An antibody Fv against an IS3 family transposase

The starting design is an antibody Fv that sits on a largely helical surface of an IS3 family transposase from Actinomycetes, whose sequence here may represent a single domain. Every structure and binding outcome described is computed, and none is measured.

Target: MTSRFRFISTHRATFGVKRLCRILAVSRSGFHRWTAGEPARWARAADEDALAGQITQVHADSGGTYGSPRVTVELRAQGLRINRKRVERIMRQRDLVGSARHPLLVSESPVSPEMDD

Starting design: VH: DVQLQESGPSLVKPSQTLSLTCSVTGDSISRGYWSWIRKFPGNRLEYMGFVSTRGLTRYNPSLKSRISITRDTSKNQYYLDLNSVTTEDTATYYCANSQLDYWGQGTLVTVSA VL: DIVLTQSPATLSVTPGNSVSLSCRASQSISYSLHWYQQKSHESPRLLIKYARKSESGIPSRFSGSGSGTDFTLSINSVETEDFGMYFCQQSRRLPYTFGGGTKLEIK

Numbering runs sequentially along each chain. Binder residues are marked VH or VL, and unmarked residues belong to the target. The second VH loop covers T56 to D61, with VH S52 and the backbone of VH R54 hydrogen-bonding to D61. VL Y31, Y50, R52 and K53 gather around W42, and VL R52 forms a salt bridge with E38. VL S32 and S91 hydrogen-bond to D49, while the third VL loop meets Q93 and R94. Each mutant is compared with its parent, the best design up to that point.

The VH S52R mutant's predicted grip is looser than the parent's. The serine hydrogen-bonds to D61, and although arginine could in principle pair with that carboxylate, the mutant cannot be placed reliably. Complementary charge is evidently not enough here.

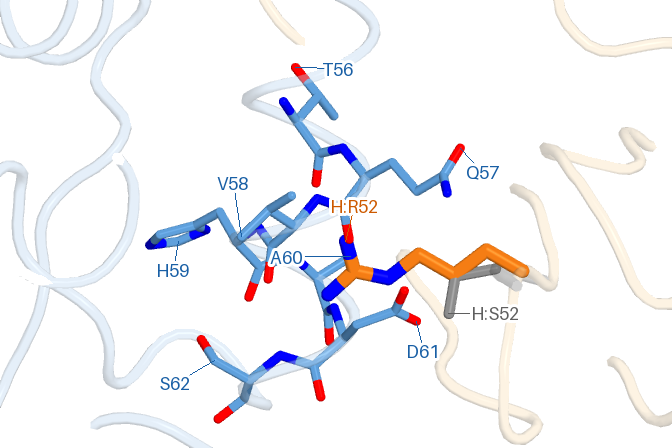
VH S52R overlaid on the parent's pose near target T56 to S62, with the old side chain gray, the new one orange and target residues blue. In every panel, a dashed line is a polar contact in that particular model; the text follows the consensus of the predictions, so the two can differ.

The binder with VH F50L + VH L56F + VL S32K is predicted to underperform the parent. The mutations alter the side chains lying against T56, A60 and D61 and replace a hydrogen-bond partner of D49. No dependable pose emerges, and the blame cannot be divided.

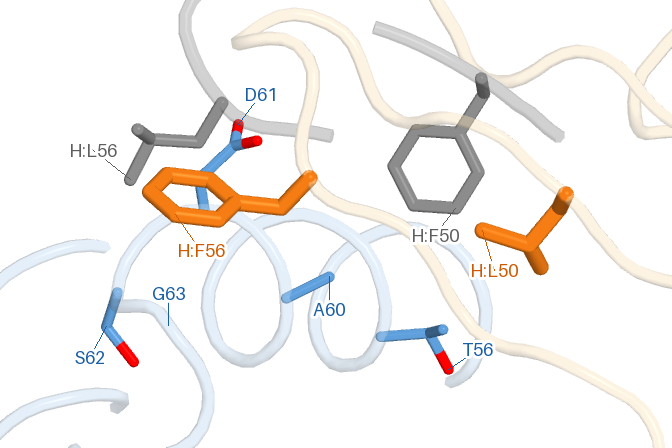
VH F50L and VH L56F beside target T56, A60 and D61.

VL S32Q + VL R93D is computed to destabilize binding. Glutamine lengthens the side chain facing D49, and aspartate might be expected to suit neighboring R94, but the mutant's placement is too uncertain to show either interaction.

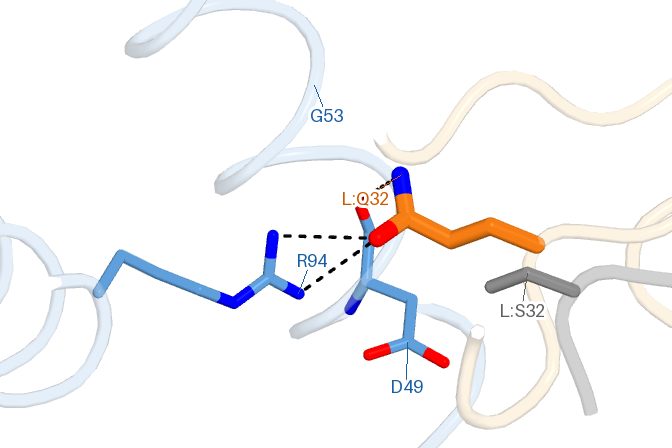
VL S32Q with target D49, G53 and R94.

With VL Y31P + VL R52N, the modelled grip is far looser. The tyrosine hydrogen-bonds to E38 and rests against W42 and A45, while the arginine supplies the E38 salt bridge. Losing both ring and charge probably dismantles this patch, and no clear pose remains.

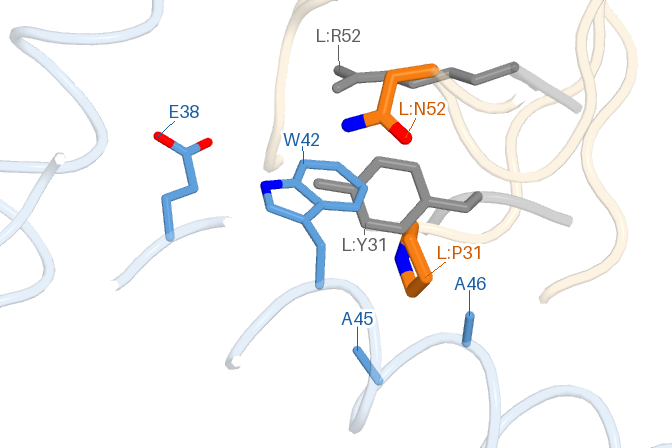
VL Y31P and VL R52N near target E38, W42 and A45.

The binder with VL S30D + VL R92Y is predicted to outbind the parent and takes its place. VL R92 hydrogen-bonds to Q93 but brings a positive charge close to R94. In a shifted pose, the tyrosine lies against R94 and makes a backbone hydrogen bond to it. The serine only grazes A45, and the aspartate has no lasting contact. Relief of charge repulsion is a plausible cause, though neither mutation is tested alone.

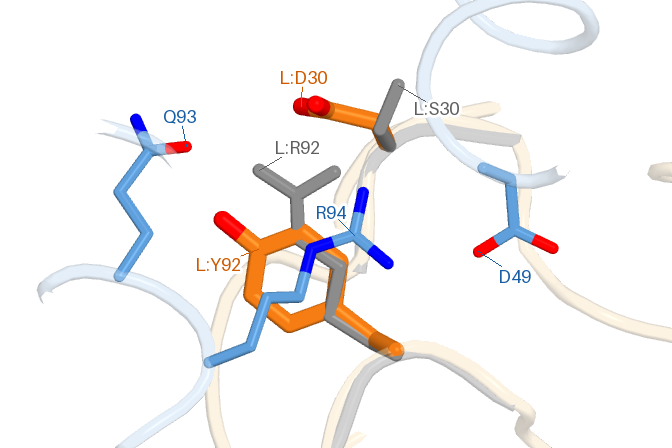
VL R92Y and VL S30D near target D49, Q93 and R94, with the two binders overlaid.

VH R54H is strongly destabilizing in the prediction. The arginine leans on D61 and hydrogen-bonds to it through the backbone, whereas the histidine mutant has no reliable pose. Histidine keeps the same backbone, so the loss may reflect its shorter reach and largely absent charge beside an acidic residue.

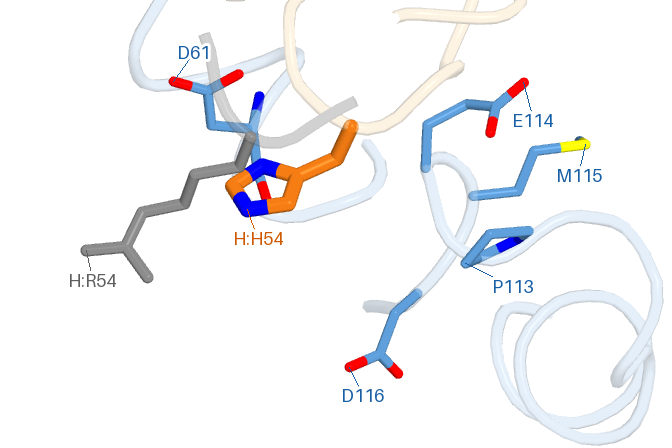
VH R54H with target D61 and P113 to D116.

The VH Y33F + VH T53L mutant's computed grip is looser than before. Both positions touch Q57 before and after, although the pose shifts. Each mutation removes a hydroxyl beside a polar residue, but the contacts do not explain the loss.

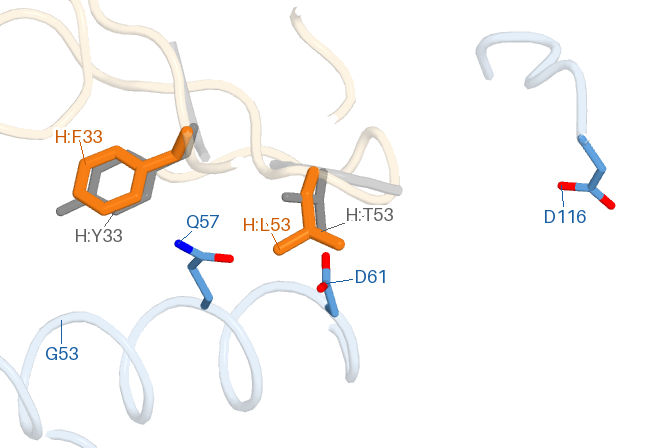
VH Y33F and VH T53L around target Q57 and D61.

The binder with VL L94Y is expected to underperform the parent. Leucine rests against T56, while tyrosine leaves it and only brushes R94. A new backbone hydrogen bond from VL S91 to R94 and a contact between VL Y92 and Q93 apparently fail to compensate.

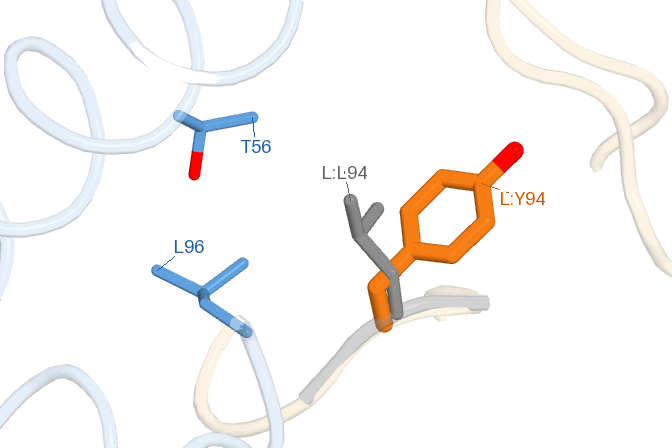
VL L94Y near target T56 and L96.

VH Y33F + VH T53L + VH R54H is computed to destabilize binding severely. The mutations disturb the contacts with Q57 and D61 together, and the pose becomes uncertain. The result resembles that of VH R54H alone, so the other two offer no rescue.

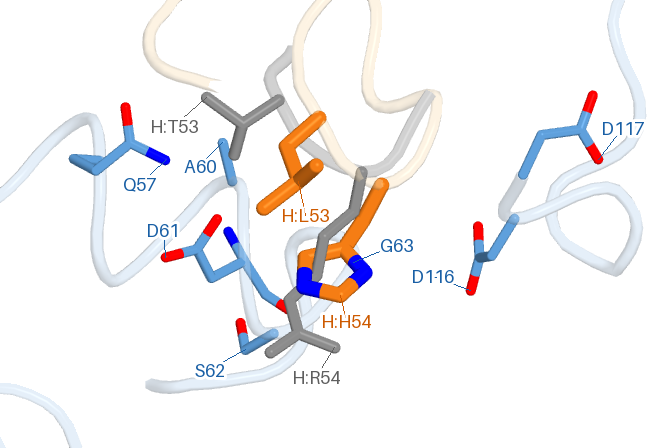
VH R54H and VH T53L near target Q57, A60 and D61.

The VL S32V mutant's predicted grip is tighter, and it becomes the parent. Valine gives up the serine's hydrogen bond to D49 and nestles against that residue instead. VL S91 also loses its bond to D49, but VL Y50 gains one. A compact nonpolar group seems to fit well here while a neighbor satisfies the carboxylate.

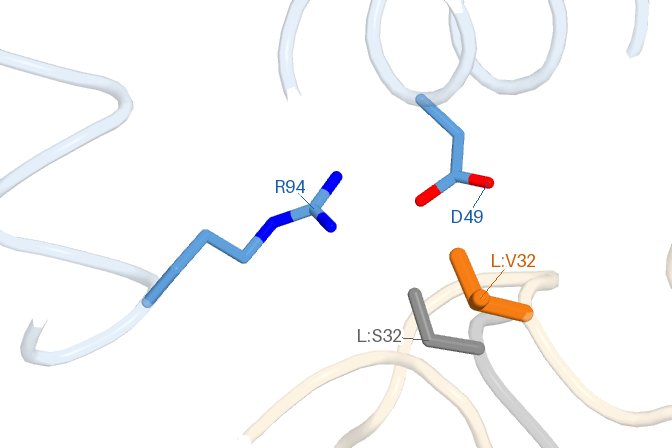
VL S32V beside target D49 and R94.

The binder with VH G32A + VH L56A + VL R93L outbinds the parent in the model, and all three mutations are carried forward. VH position 32 loses a faint contact with Q57, and VH A56 still touches D61. VL L93 gives up the arginine's hydrogen bond to the Q93 backbone but stays against R94 and D95. Removing another positive charge near R94 may help, although the contributions are not separated.

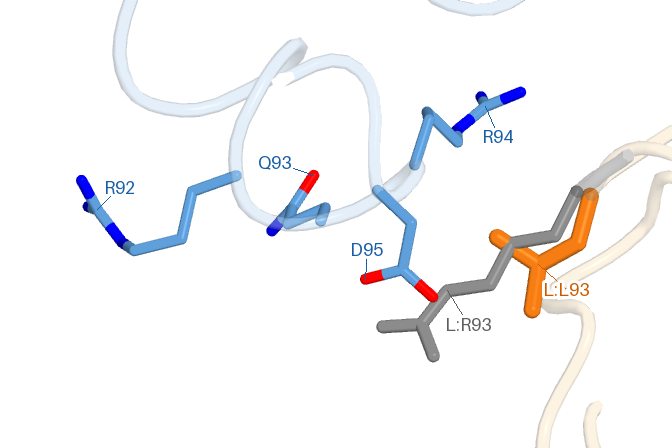
VL R93L beside the target stretch from R92 to D95.

VH A32G + VH S52F + VH R58D is neutral for predicted binding, so the parent stays. Phenylalanine trades the D61 hydrogen bond for contact with T56, Q57 and A60, showing that this position can accept bulk. Aspartate loses the arginine's hold on H59 and A60, and VH position 32 stays out of contact. VH A56 reaches A60 as VH F50 leaves it. Gains and losses may simply cancel.

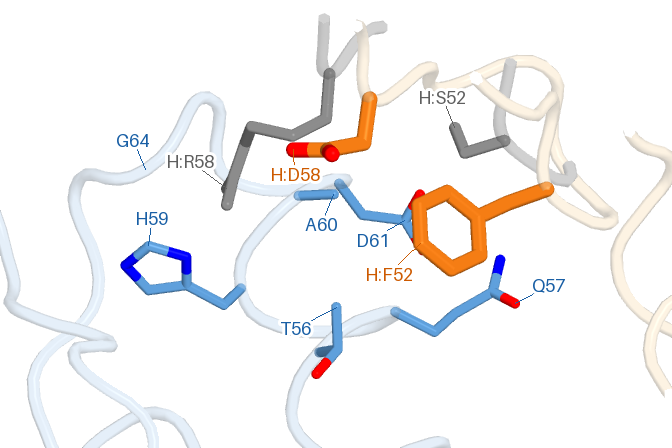
VH S52F and VH R58D along target T56 to D61.

With VL R52K, the computed grip is no tighter or looser, and the parent is retained. Lysine preserves both the E38 salt bridge and the contact with W42, suggesting that either long, positive side chain serves.

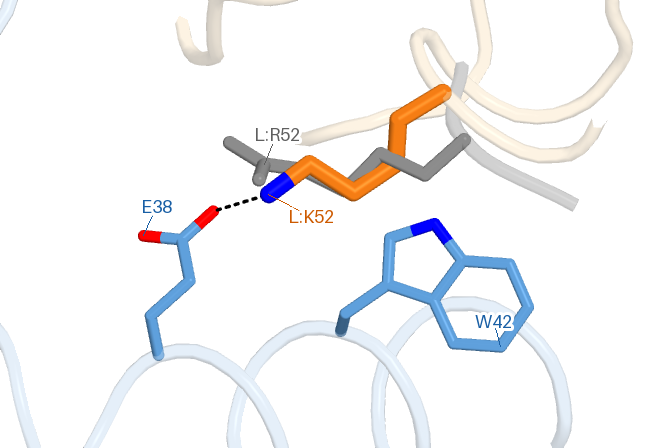
VL R52K with target E38 and W42.

The binder with VH S52D + VL D30V + VL V32I is predicted to fall far short of the parent, and it has no trustworthy pose. Aspartate may repel D61, which the serine hydrogen-bonds, and isoleucine may crowd D49. VL D30 makes only glancing contact with A45, but none of the three can be singled out.

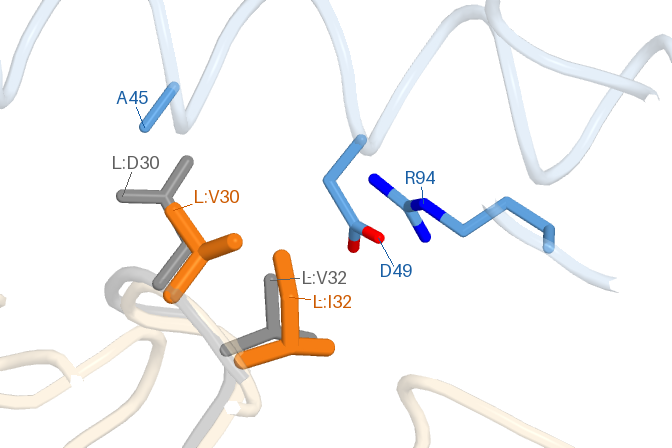
VL D30V and VL V32I overlaid on the parent's pose near target A45, D49 and R94.

VH A56F is neutral for modelled binding and is not kept. The ring retains contact with D61 and reaches G63, and in a shifted pose VH T53 and VH R54 gain hydrogen bonds to D61. The added contacts bring no clear advantage, so this position appears tolerant of size.

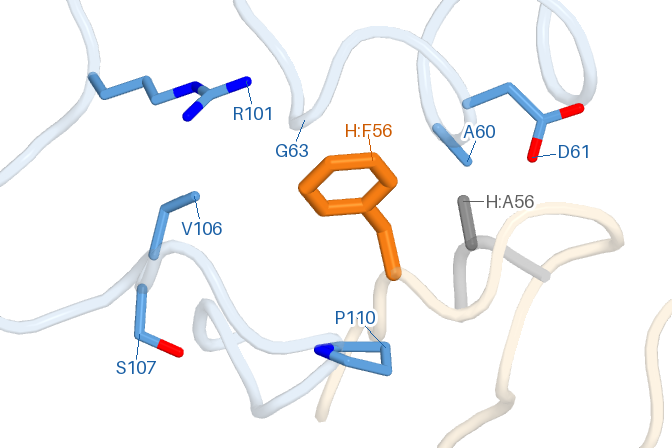
VH A56F near target A60, D61 and G63.

The VH F50I + VH S52N + VL D30W mutant's predicted grip is much looser. It removes the ring against A60, changes a hydrogen-bond partner of D61 and adds bulk near A45. Without a credible pose, the cause remains open.

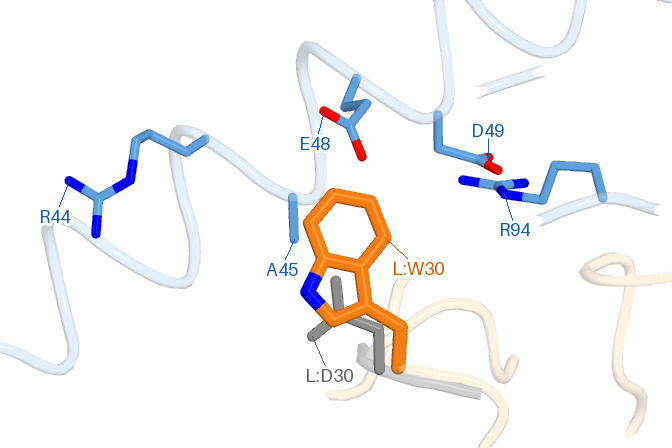
VL D30W overlaid on the parent's pose near target R44, A45 and E48.

The binder with VH Y33R is computed to perform far worse than the parent. The tyrosine just skims Q57, whereas arginine forms salt bridges with D61 and E74 in a different pose. These attractive pairs presumably do not repay the loss of the original arrangement.

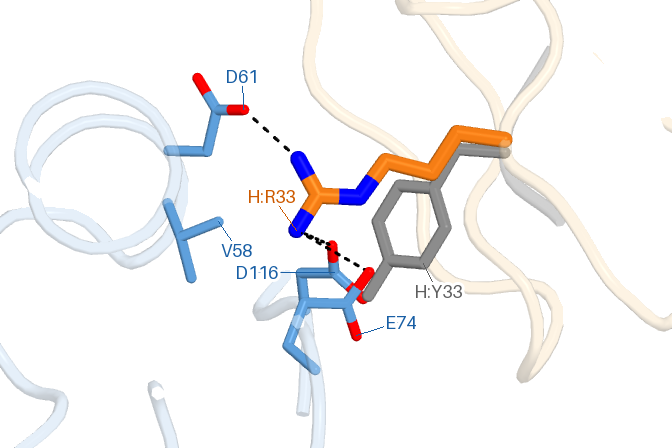
VH Y33R near target D61 and E74, with the two binders overlaid.

VL Y50N is predicted to be strongly destabilizing. The tyrosine spans W42, A46 and D49, with a backbone hydrogen bond to W42 and another hydrogen bond to D49. Asparagine is probably too small to cover that surface, and the mutant finds no convincing pose.

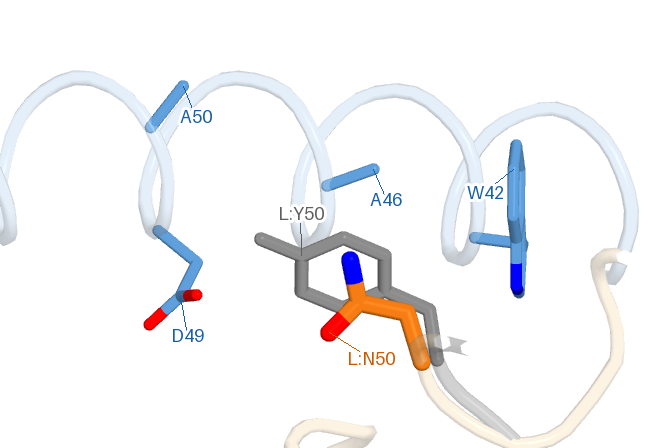
VL Y50N overlaid on the parent's pose near target W42, A46 and D49.

The best design overall carries VH G32A + VH L56A + VL S30D + VL S32V + VL R92Y + VL R93L. It is predicted to bind far better than the starting design, with moderate confidence in the modelled interface.

Final design: VH: DVQLQESGPSLVKPSQTLSLTCSVTGDSISRAYWSWIRKFPGNRLEYMGFVSTRGATRYNPSLKSRISITRDTSKNQYYLDLNSVTTEDTATYYCANSQLDYWGQGTLVTVSA VL: DIVLTQSPATLSVTPGNSVSLSCRASQSIDYVLHWYQQKSHESPRLLIKYARKSESGIPSRFSGSGSGTDFTLSINSVETEDFGMYFCQQSYLLPYTFGGGTKLEIK

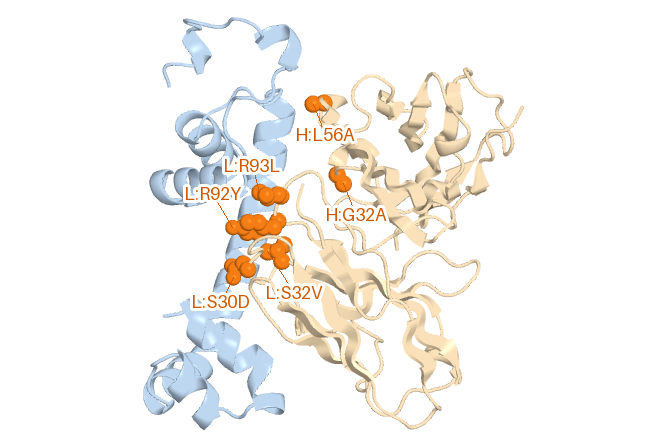
The final complex, with the target pale blue, the binder pale orange and side chains that differ from the start as orange spheres.

Against this target, the predictions favor aromatic coverage of the W42 patch, most clearly by VL Y50 and probably also by VL Y31, with arginine or lysine at VL 52 to pair with E38. Beside D49 they favor a compact valine at VL 32. Near R94 they favor uncharged side chains, tyrosine at VL 92 and leucine at VL 93, although both arrive with other mutations. Leucine is preferred to tyrosine at VL 94. On the VH side, they favor arginine at VH 54 and a serine hydrogen bond from VH 52 to D61, though phenylalanine at VH 52 is tolerated in one combination and VH 56 accepts small or large nonpolar groups. They argue against shrinking VL Y50, putting histidine at VH 54, or adding arginine at VH 33 or VH 52 merely because an acidic partner lies nearby.